Researcher: The target is a bacterial anti-sigma factor antagonist. Its site is largely helical, mixing hydrophobic and charged side chains. The binder is an antibody Fv, numbered sequentially along each chain.

Target: MTVETKENGNEITIKPVGRLDTTTAPQLEIQINAVLEKAEQLILDFEELEYLSSAGLRVLLSAHKAFMKKGSGKMLICHVNETIYEVFEVTGFLDILNIE

Starting Fv: VH: QVQLTESGPGLVAPSQSLSITCTVSGFESTNRAVHWVRQPPGKGLEWLVVITYSGRTYYNSALKSRLSISKDNSKSQVFLKMNSLQTDDTAMYYCARLEGFYYWGQGTTLTVSS VL: DIELTQSPATLSVTPGDSVSLSCRASQSDVILMHWYQQKSHESPRLLIKYAEDLSSGIPSRFSGSGSGTDFTLSINSVETEDFGMYFCQQFDIYTLTFGGGTKLEIK

Predicted structure:
């Protein structure tokens, strides 16, 4: 998995490419944590994400909770394909995460 | 509110097949994933199968050879079929939505007996 | 497939006691864990989702914790309506597993 990061002021875009699984989820978690304090908007661009596991979901849940606890800023997920959307459907994450 | 209602035959002989229907009703009801879960008398819960809104299916691997699930979105119904019934398939059978507000049906009892 | 072992099988307590129920997974992978209560002749009721998040309408005396393979449901000051069965449940995206249950009963 590769992770591309783009900063435009307080808006940070992180684009994971490939698979978000047990071996790669820590990479995404590190990148999110590195920008958590300064991000007023974190955009996770899933355009090139092909697979999402339970380990990936835990990272997304932890990140969501971190923004809630911080009290400022928000996390948005975009360009979710049909396969990933179904993962969010069956796990209940459509009711938790901000997905466009 | 979403409601789920199971209906089934109640009593079935060994080696026969089971067919049970889950009817989903209520406004704001959307066709989302529906699970089947069973509970033998006095015992724990056993997950059987899920069918997603798009119609993809995922089964408990121990029971996969005997289970099939299908649906009719126009009637808001989900159908469970189980083949080669034995007495230890006697249980309460629930359909459920295990997301969002986590709705469970009231259950329908199946007894497998001669 | 992941197996869930709940312990103890039975807890006998007096109302007002505080208790902890254990759920152990057979694998150390990341596991998303839910907890359910089931009273006699009723359908299961979700208490805790994603290991620690209290479900809507559930009293704050219930809490969940844990990660990895070891998860705990805690009830602070048990009330008479809390007696019944408690099940843990994990999911690996599409497939689900329930624990064998813990019976909470009056002493």

Modeller: The structures are computed, not measured, as is every verdict on whether a mutation helps, harms or preserves binding. Residues marked heavy or light are the antibody's; all others are the target's.

Researcher: What happens with heavy S54R plus light I31E, L32F and D53M?

Modeller: A predicted gain, making this variant the incumbent. In CDR-H2, heavy R54 trades a hydrogen bond to E86 for a salt bridge with E82. In CDR-L1, light E31 pairs with R58, and the larger light F32 adds S54 and R58 to leucine's contacts, L57 and F93. In CDR-L2, light M53 gives up a K65 salt bridge to lie against L61 and K65. Complementary charge and fuller packing may both contribute.

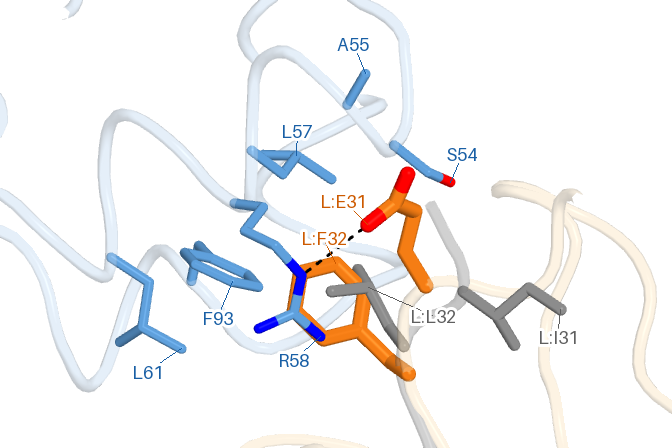
Light L32F and I31E near S54, L57, R58 and F93, with old side chains gray, new ones orange and target residues blue. The close-ups each come from a single predicted structure, whose polar contacts are dashed; a bond that most other predictions lack is treated as absent in the text.

Researcher: And heavy Y58D with light I93F?

Modeller: Predicted affinity falls. Heavy Y58 loses its hydrogen bond to E86, an acid unlikely to welcome aspartate. In CDR-L3, light F93 reaches S53 and L57 but leaves T91, which isoleucine touched.

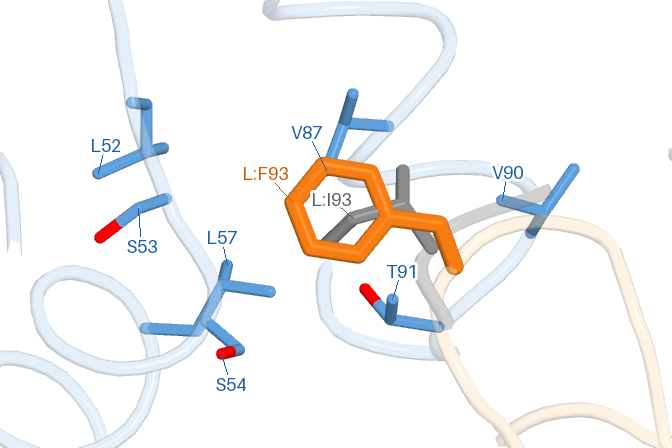
Light I93F near S53, L57, V87 and T91.

Researcher: Heavy A33K and Y53V?

Modeller: A large predicted loss. Both positions lose backbone hydrogen bonds to E89, although the lysine, in CDR-H1, bonds to V90's backbone and the valine touches E89. Heavy T52 also leaves E86, so the polar network seems disturbed.

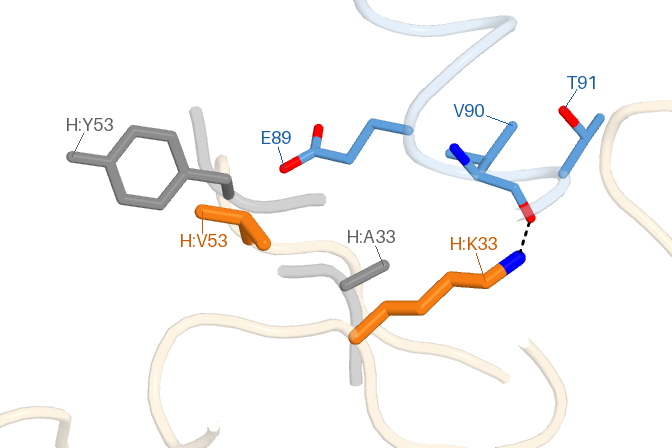
Heavy A33K and Y53V near E89, V90 and T91.

Researcher: What about heavy A33K, R54L, R56H and E99D?

Modeller: The predicted effect is negative. Heavy K33 keeps the E89 bond here, but the arginines' salt bridges to E82 and E86 give way to packing and a hydrogen bond, plausibly poorer matches for acids. In CDR-H3, the shorter heavy D99 no longer rests on V90 and only grazes G92.

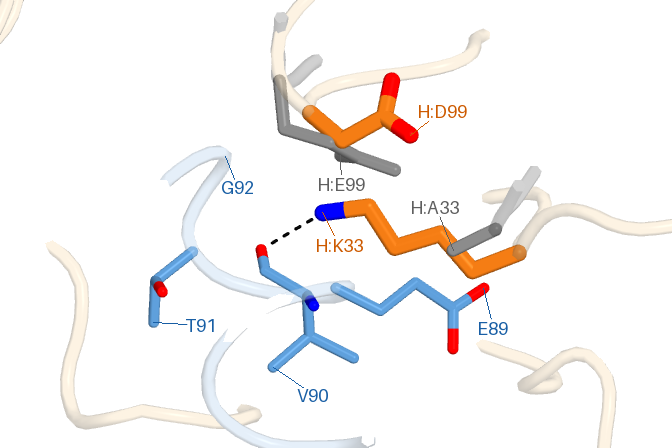
Heavy A33K and E99D near E89, V90 and G92.

Researcher: Heavy R32N, A33I, Y58L and G100P?

Modeller: Predicted affinity holds level, and the incumbent stays. Heavy N32 loses L94 and a D95 salt bridge, heavy I33 loses the E89 bond, and heavy L58 swaps E86 for V90. Heavy P100 settles against D95 and I96, so new packing may offset lost polar contacts.

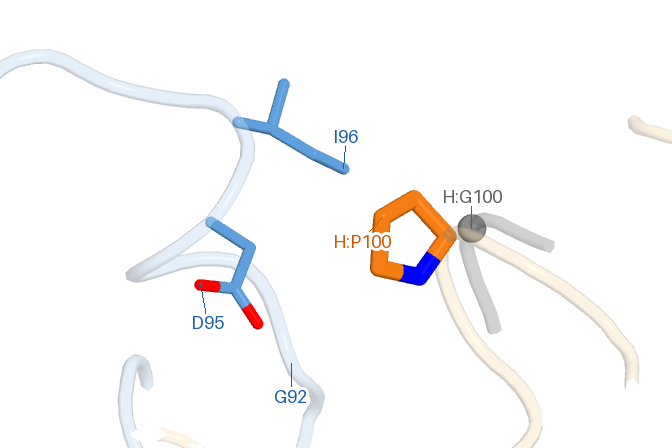
Heavy G100P near G92, D95 and I96, with the old binder overlaid on the new pose.

Researcher: Heavy R54N, Y58R and E99K, with light I93M?

Modeller: This is computed to be strongly unfavorable. The E82 salt bridge and heavy Y58's E86 bond disappear, heavy K99 moves from V90 and G92 to D95, and light M93 loses T91. Adding positive charge near acids does not appear sufficient.

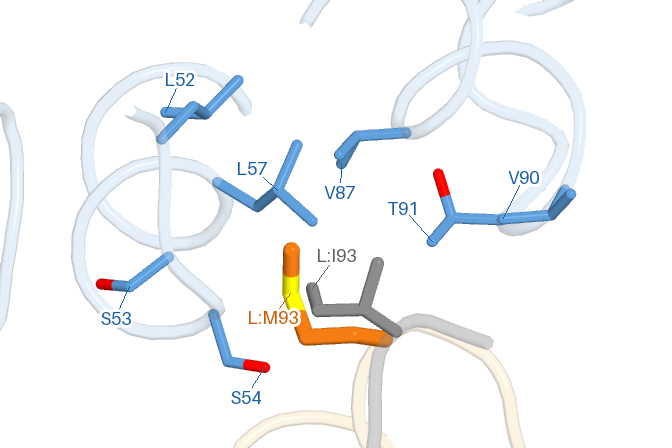
Light I93M near S53, S54, V87 and T91.

Researcher: Heavy G100A and light E52R?

Modeller: There is little predicted change, so neither is kept. Alanine, like glycine, only brushes G92 and D95. Light R52 forfeits the salt bridge to K65, suggesting that this pairing is dispensable here.

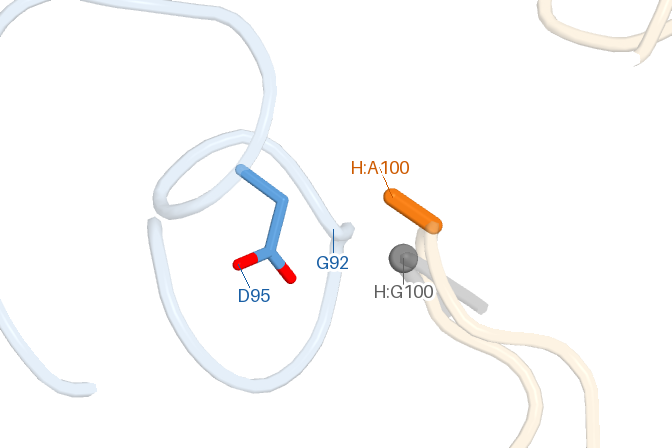
Heavy G100A near G92 and D95.

Researcher: Heavy R54K, Y58A and E99K, with light Y94I?

Modeller: Predicted affinity falls sharply. Heavy K54 keeps the charge but not the E82 salt bridge, so arginine's reach may matter. Heavy A58 and light I94 lose the tyrosines' contacts with E86, and the latter also leaves V90. Heavy K99 gains a bond to V90's backbone, seemingly too little compensation.

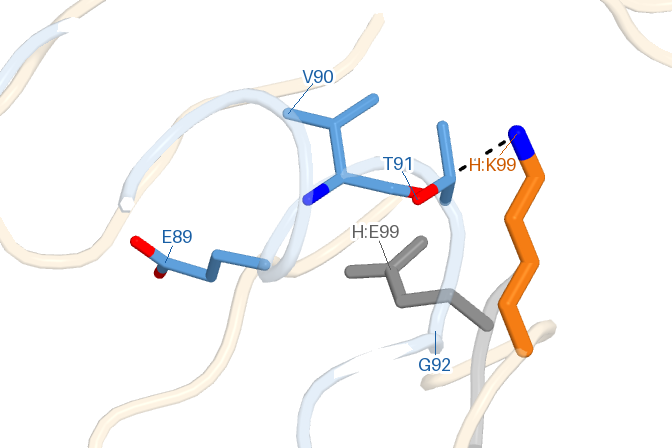
Heavy E99K near V90, T91 and G92.

Researcher: How do heavy T52K and light Y94W fare?

Modeller: The predicted loss is large. Heavy K52 touches V90 but abandons threonine's hydrogen bond to E86, while light W94 keeps no stable contact. Heavy A33's E89 bond goes too. The larger side chains may not fit here.

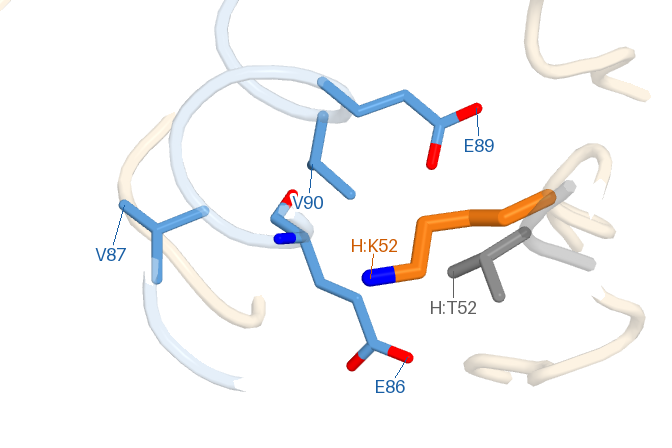
Heavy T52K near E86, E89 and V90.

Researcher: Heavy T52D, Y58H and E99D, with light F32Y?

Modeller: The predicted effect is strongly negative. Heavy H58 preserves the E86 bond, but heavy D52 sits near E86 and E89, and heavy D99 near D95, inviting repulsion. Light Y32 bonds to the backbone of S54 and R58 but loses F93, and light E31's R58 salt bridge breaks.

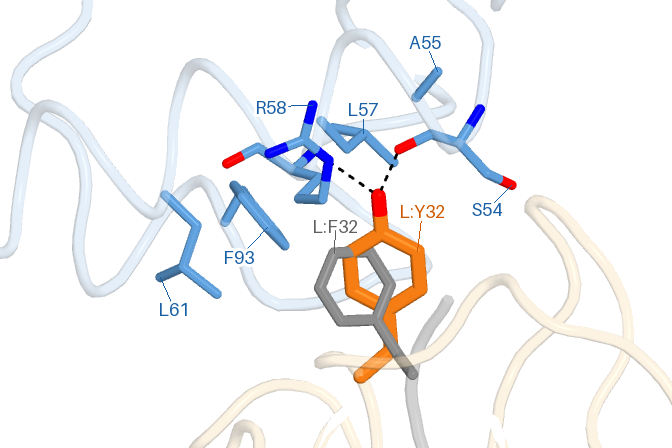
Light F32Y near S54, L57, R58 and F93.

Researcher: Light E31T, Y50R, I93L and Y94W?

Modeller: Predicted affinity falls steeply. Light T31 cannot form the R58 salt bridge. Light Y50 lay against L61, F93 and I96 and bonded to T91's backbone; arginine scarcely reaches that hydrophobic patch, probably a costly exchange. Light L93 leaves V87 and T91, and light W94 shifts from E86 and V90 to T83 and V87.

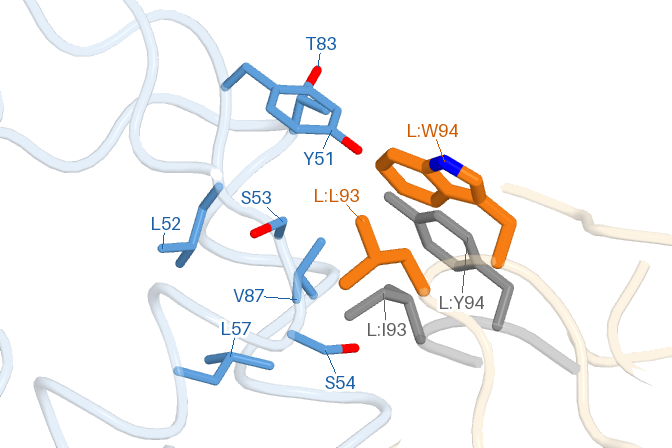
Light I93L and Y94W near S53, T83 and V87.

Researcher: Heavy L98D with light E52D?

Modeller: The pair is computed to be favorable and joins the incumbent. Light D52 retains the K65 salt bridge, and heavy A33 gains packing against E89 and V90. Yet heavy D98 brings like charge near D95, where leucine made no stable contact, so the contacts do not readily explain the result.

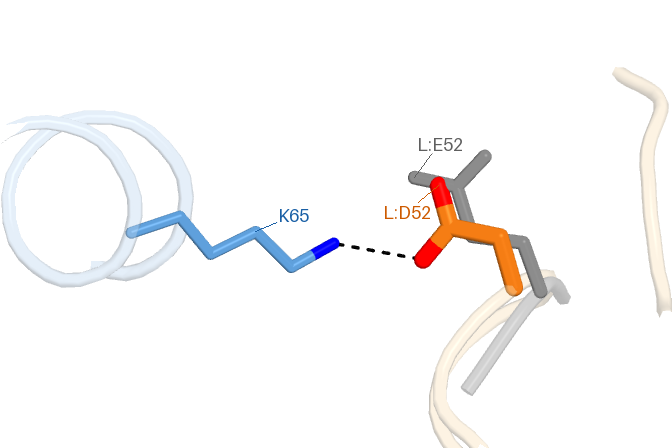
Light E52D beside K65.

Researcher: Heavy Y53V and D98N?

Modeller: The predicted effect is neutral; the incumbent stands. Heavy V53 keeps the backbone bond to E89 here, which needs no aromatic ring. Heavy N98 replaces like charge with a hydrogen bond to D95, without evident net benefit.

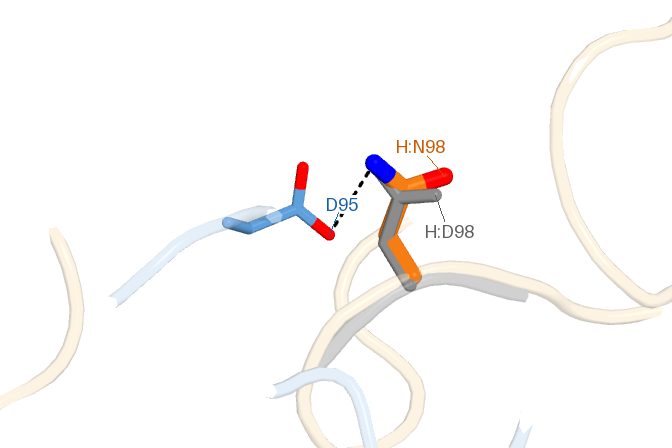
Heavy D98N beside D95.

Researcher: Heavy Y58I and E99Q, with light F32R and Y94G?

Modeller: That brings a predicted loss. Both tyrosines' bonds to E86 vanish, along with light Y94's packing on V90. Light R32 retains only F93, perhaps ill suited to a spot beside L57 and positive R58. Heavy Q99 sheds like charge near D95, but the variant is not rescued.

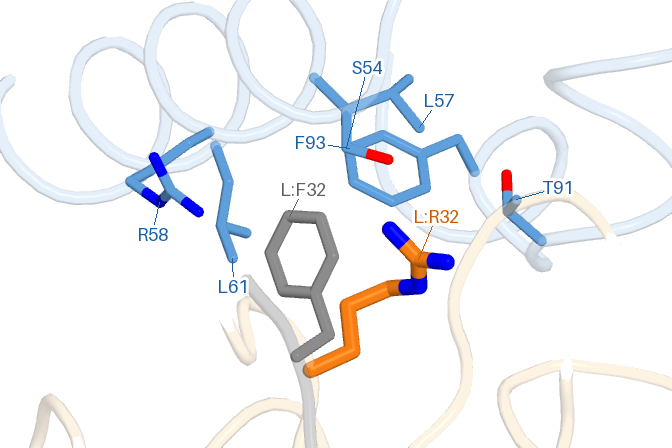
Light F32R near S54, L57, R58 and F93.

Researcher: Light D29V and V30Y?

Modeller: Predicted affinity rises, and this becomes the incumbent. Neither old residue had stable contact in the previous incumbent, nor does light V29. Light Y30 now covers S54, A55 and R58, while light E31 pairs with K65. The ring's added surface is a plausible cause, though neither mutation appears alone.

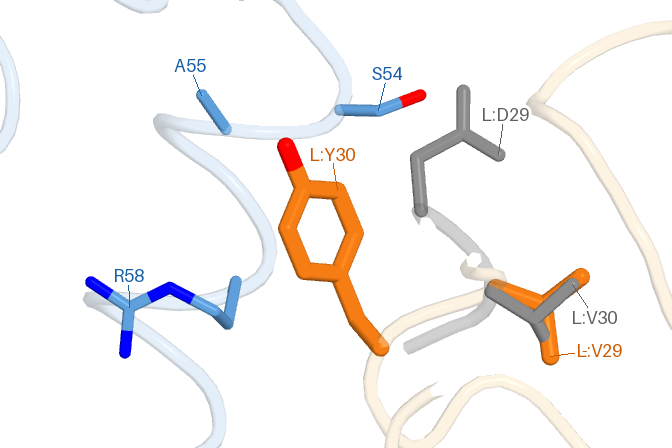
Light V30Y and D29V with S54, A55 and R58, the old binder overlaid on the new pose.

Researcher: Heavy T57A and E99D?

Modeller: Predicted affinity is essentially unchanged, so neither is adopted. Heavy position 57 stays off the target. Heavy D99 keeps glutamate's contacts with G92 and D95 and adds I96, so either acid seems tolerated here.

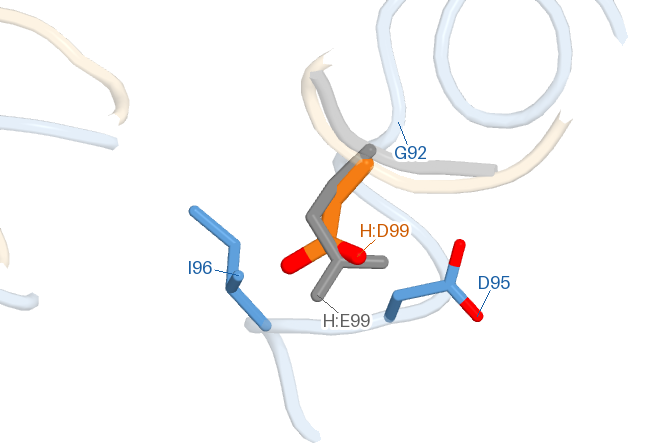
Heavy E99D near G92, D95 and I96.

Researcher: Which design is best overall?

Modeller: The incumbent, carrying heavy S54R and L98D with light D29V, V30Y, I31E, L32F, E52D and D53M. It shows a large predicted gain over the start, with a confidently modelled interface.

Final Fv: VH: QVQLTESGPGLVAPSQSLSITCTVSGFESTNRAVHWVRQPPGKGLEWLVVITYRGRTYYNSALKSRLSISKDNSKSQVFLKMNSLQTDDTAMYYCARDEGFYYWGQGTTLTVSS VL: DIELTQSPATLSVTPGDSVSLSCRASQSVYEFMHWYQQKSHESPRLLIKYADMLSSGIPSRFSGSGSGTDFTLSINSVETEDFGMYFCQQFDIYTLTFGGGTKLEIK

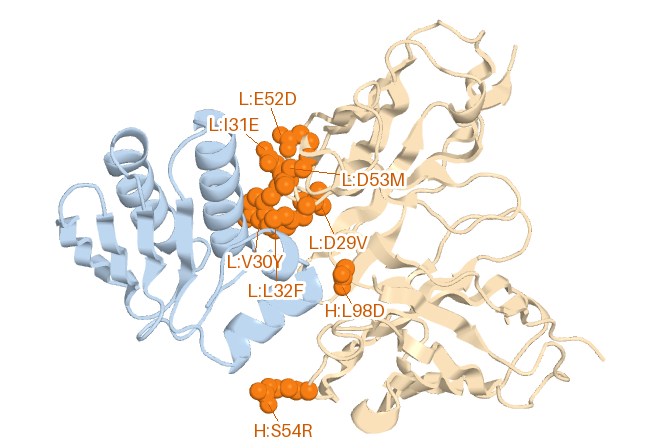
The final complex, target pale blue and binder pale orange, with side chains that differ from the start as orange spheres.

Researcher: What does this target want from a binder?

Modeller: Along its acidic stretch, the predictions favor arginines at heavy 54 and 56 for E82 and E86, a small hydrogen-bonding heavy T52, and backbone bonds to E89. Heavy Y58 suits E86, though leucine is tolerated in one combination.

Across the hydrophobic surface and neighboring helix, they favor aromatic light Y30, F32 and Y50, with light I93 against V87 and T91 and light Y94 against V90. Acids at light 31 and 52 complement K65, though the latter seems optional.

They disfavor lysine at heavy 33 or 99, charge at heavy 52, arginine at light 32 or 50, and replacing light I93 or Y94. Since the mutations come in groups, these preferences remain inferences.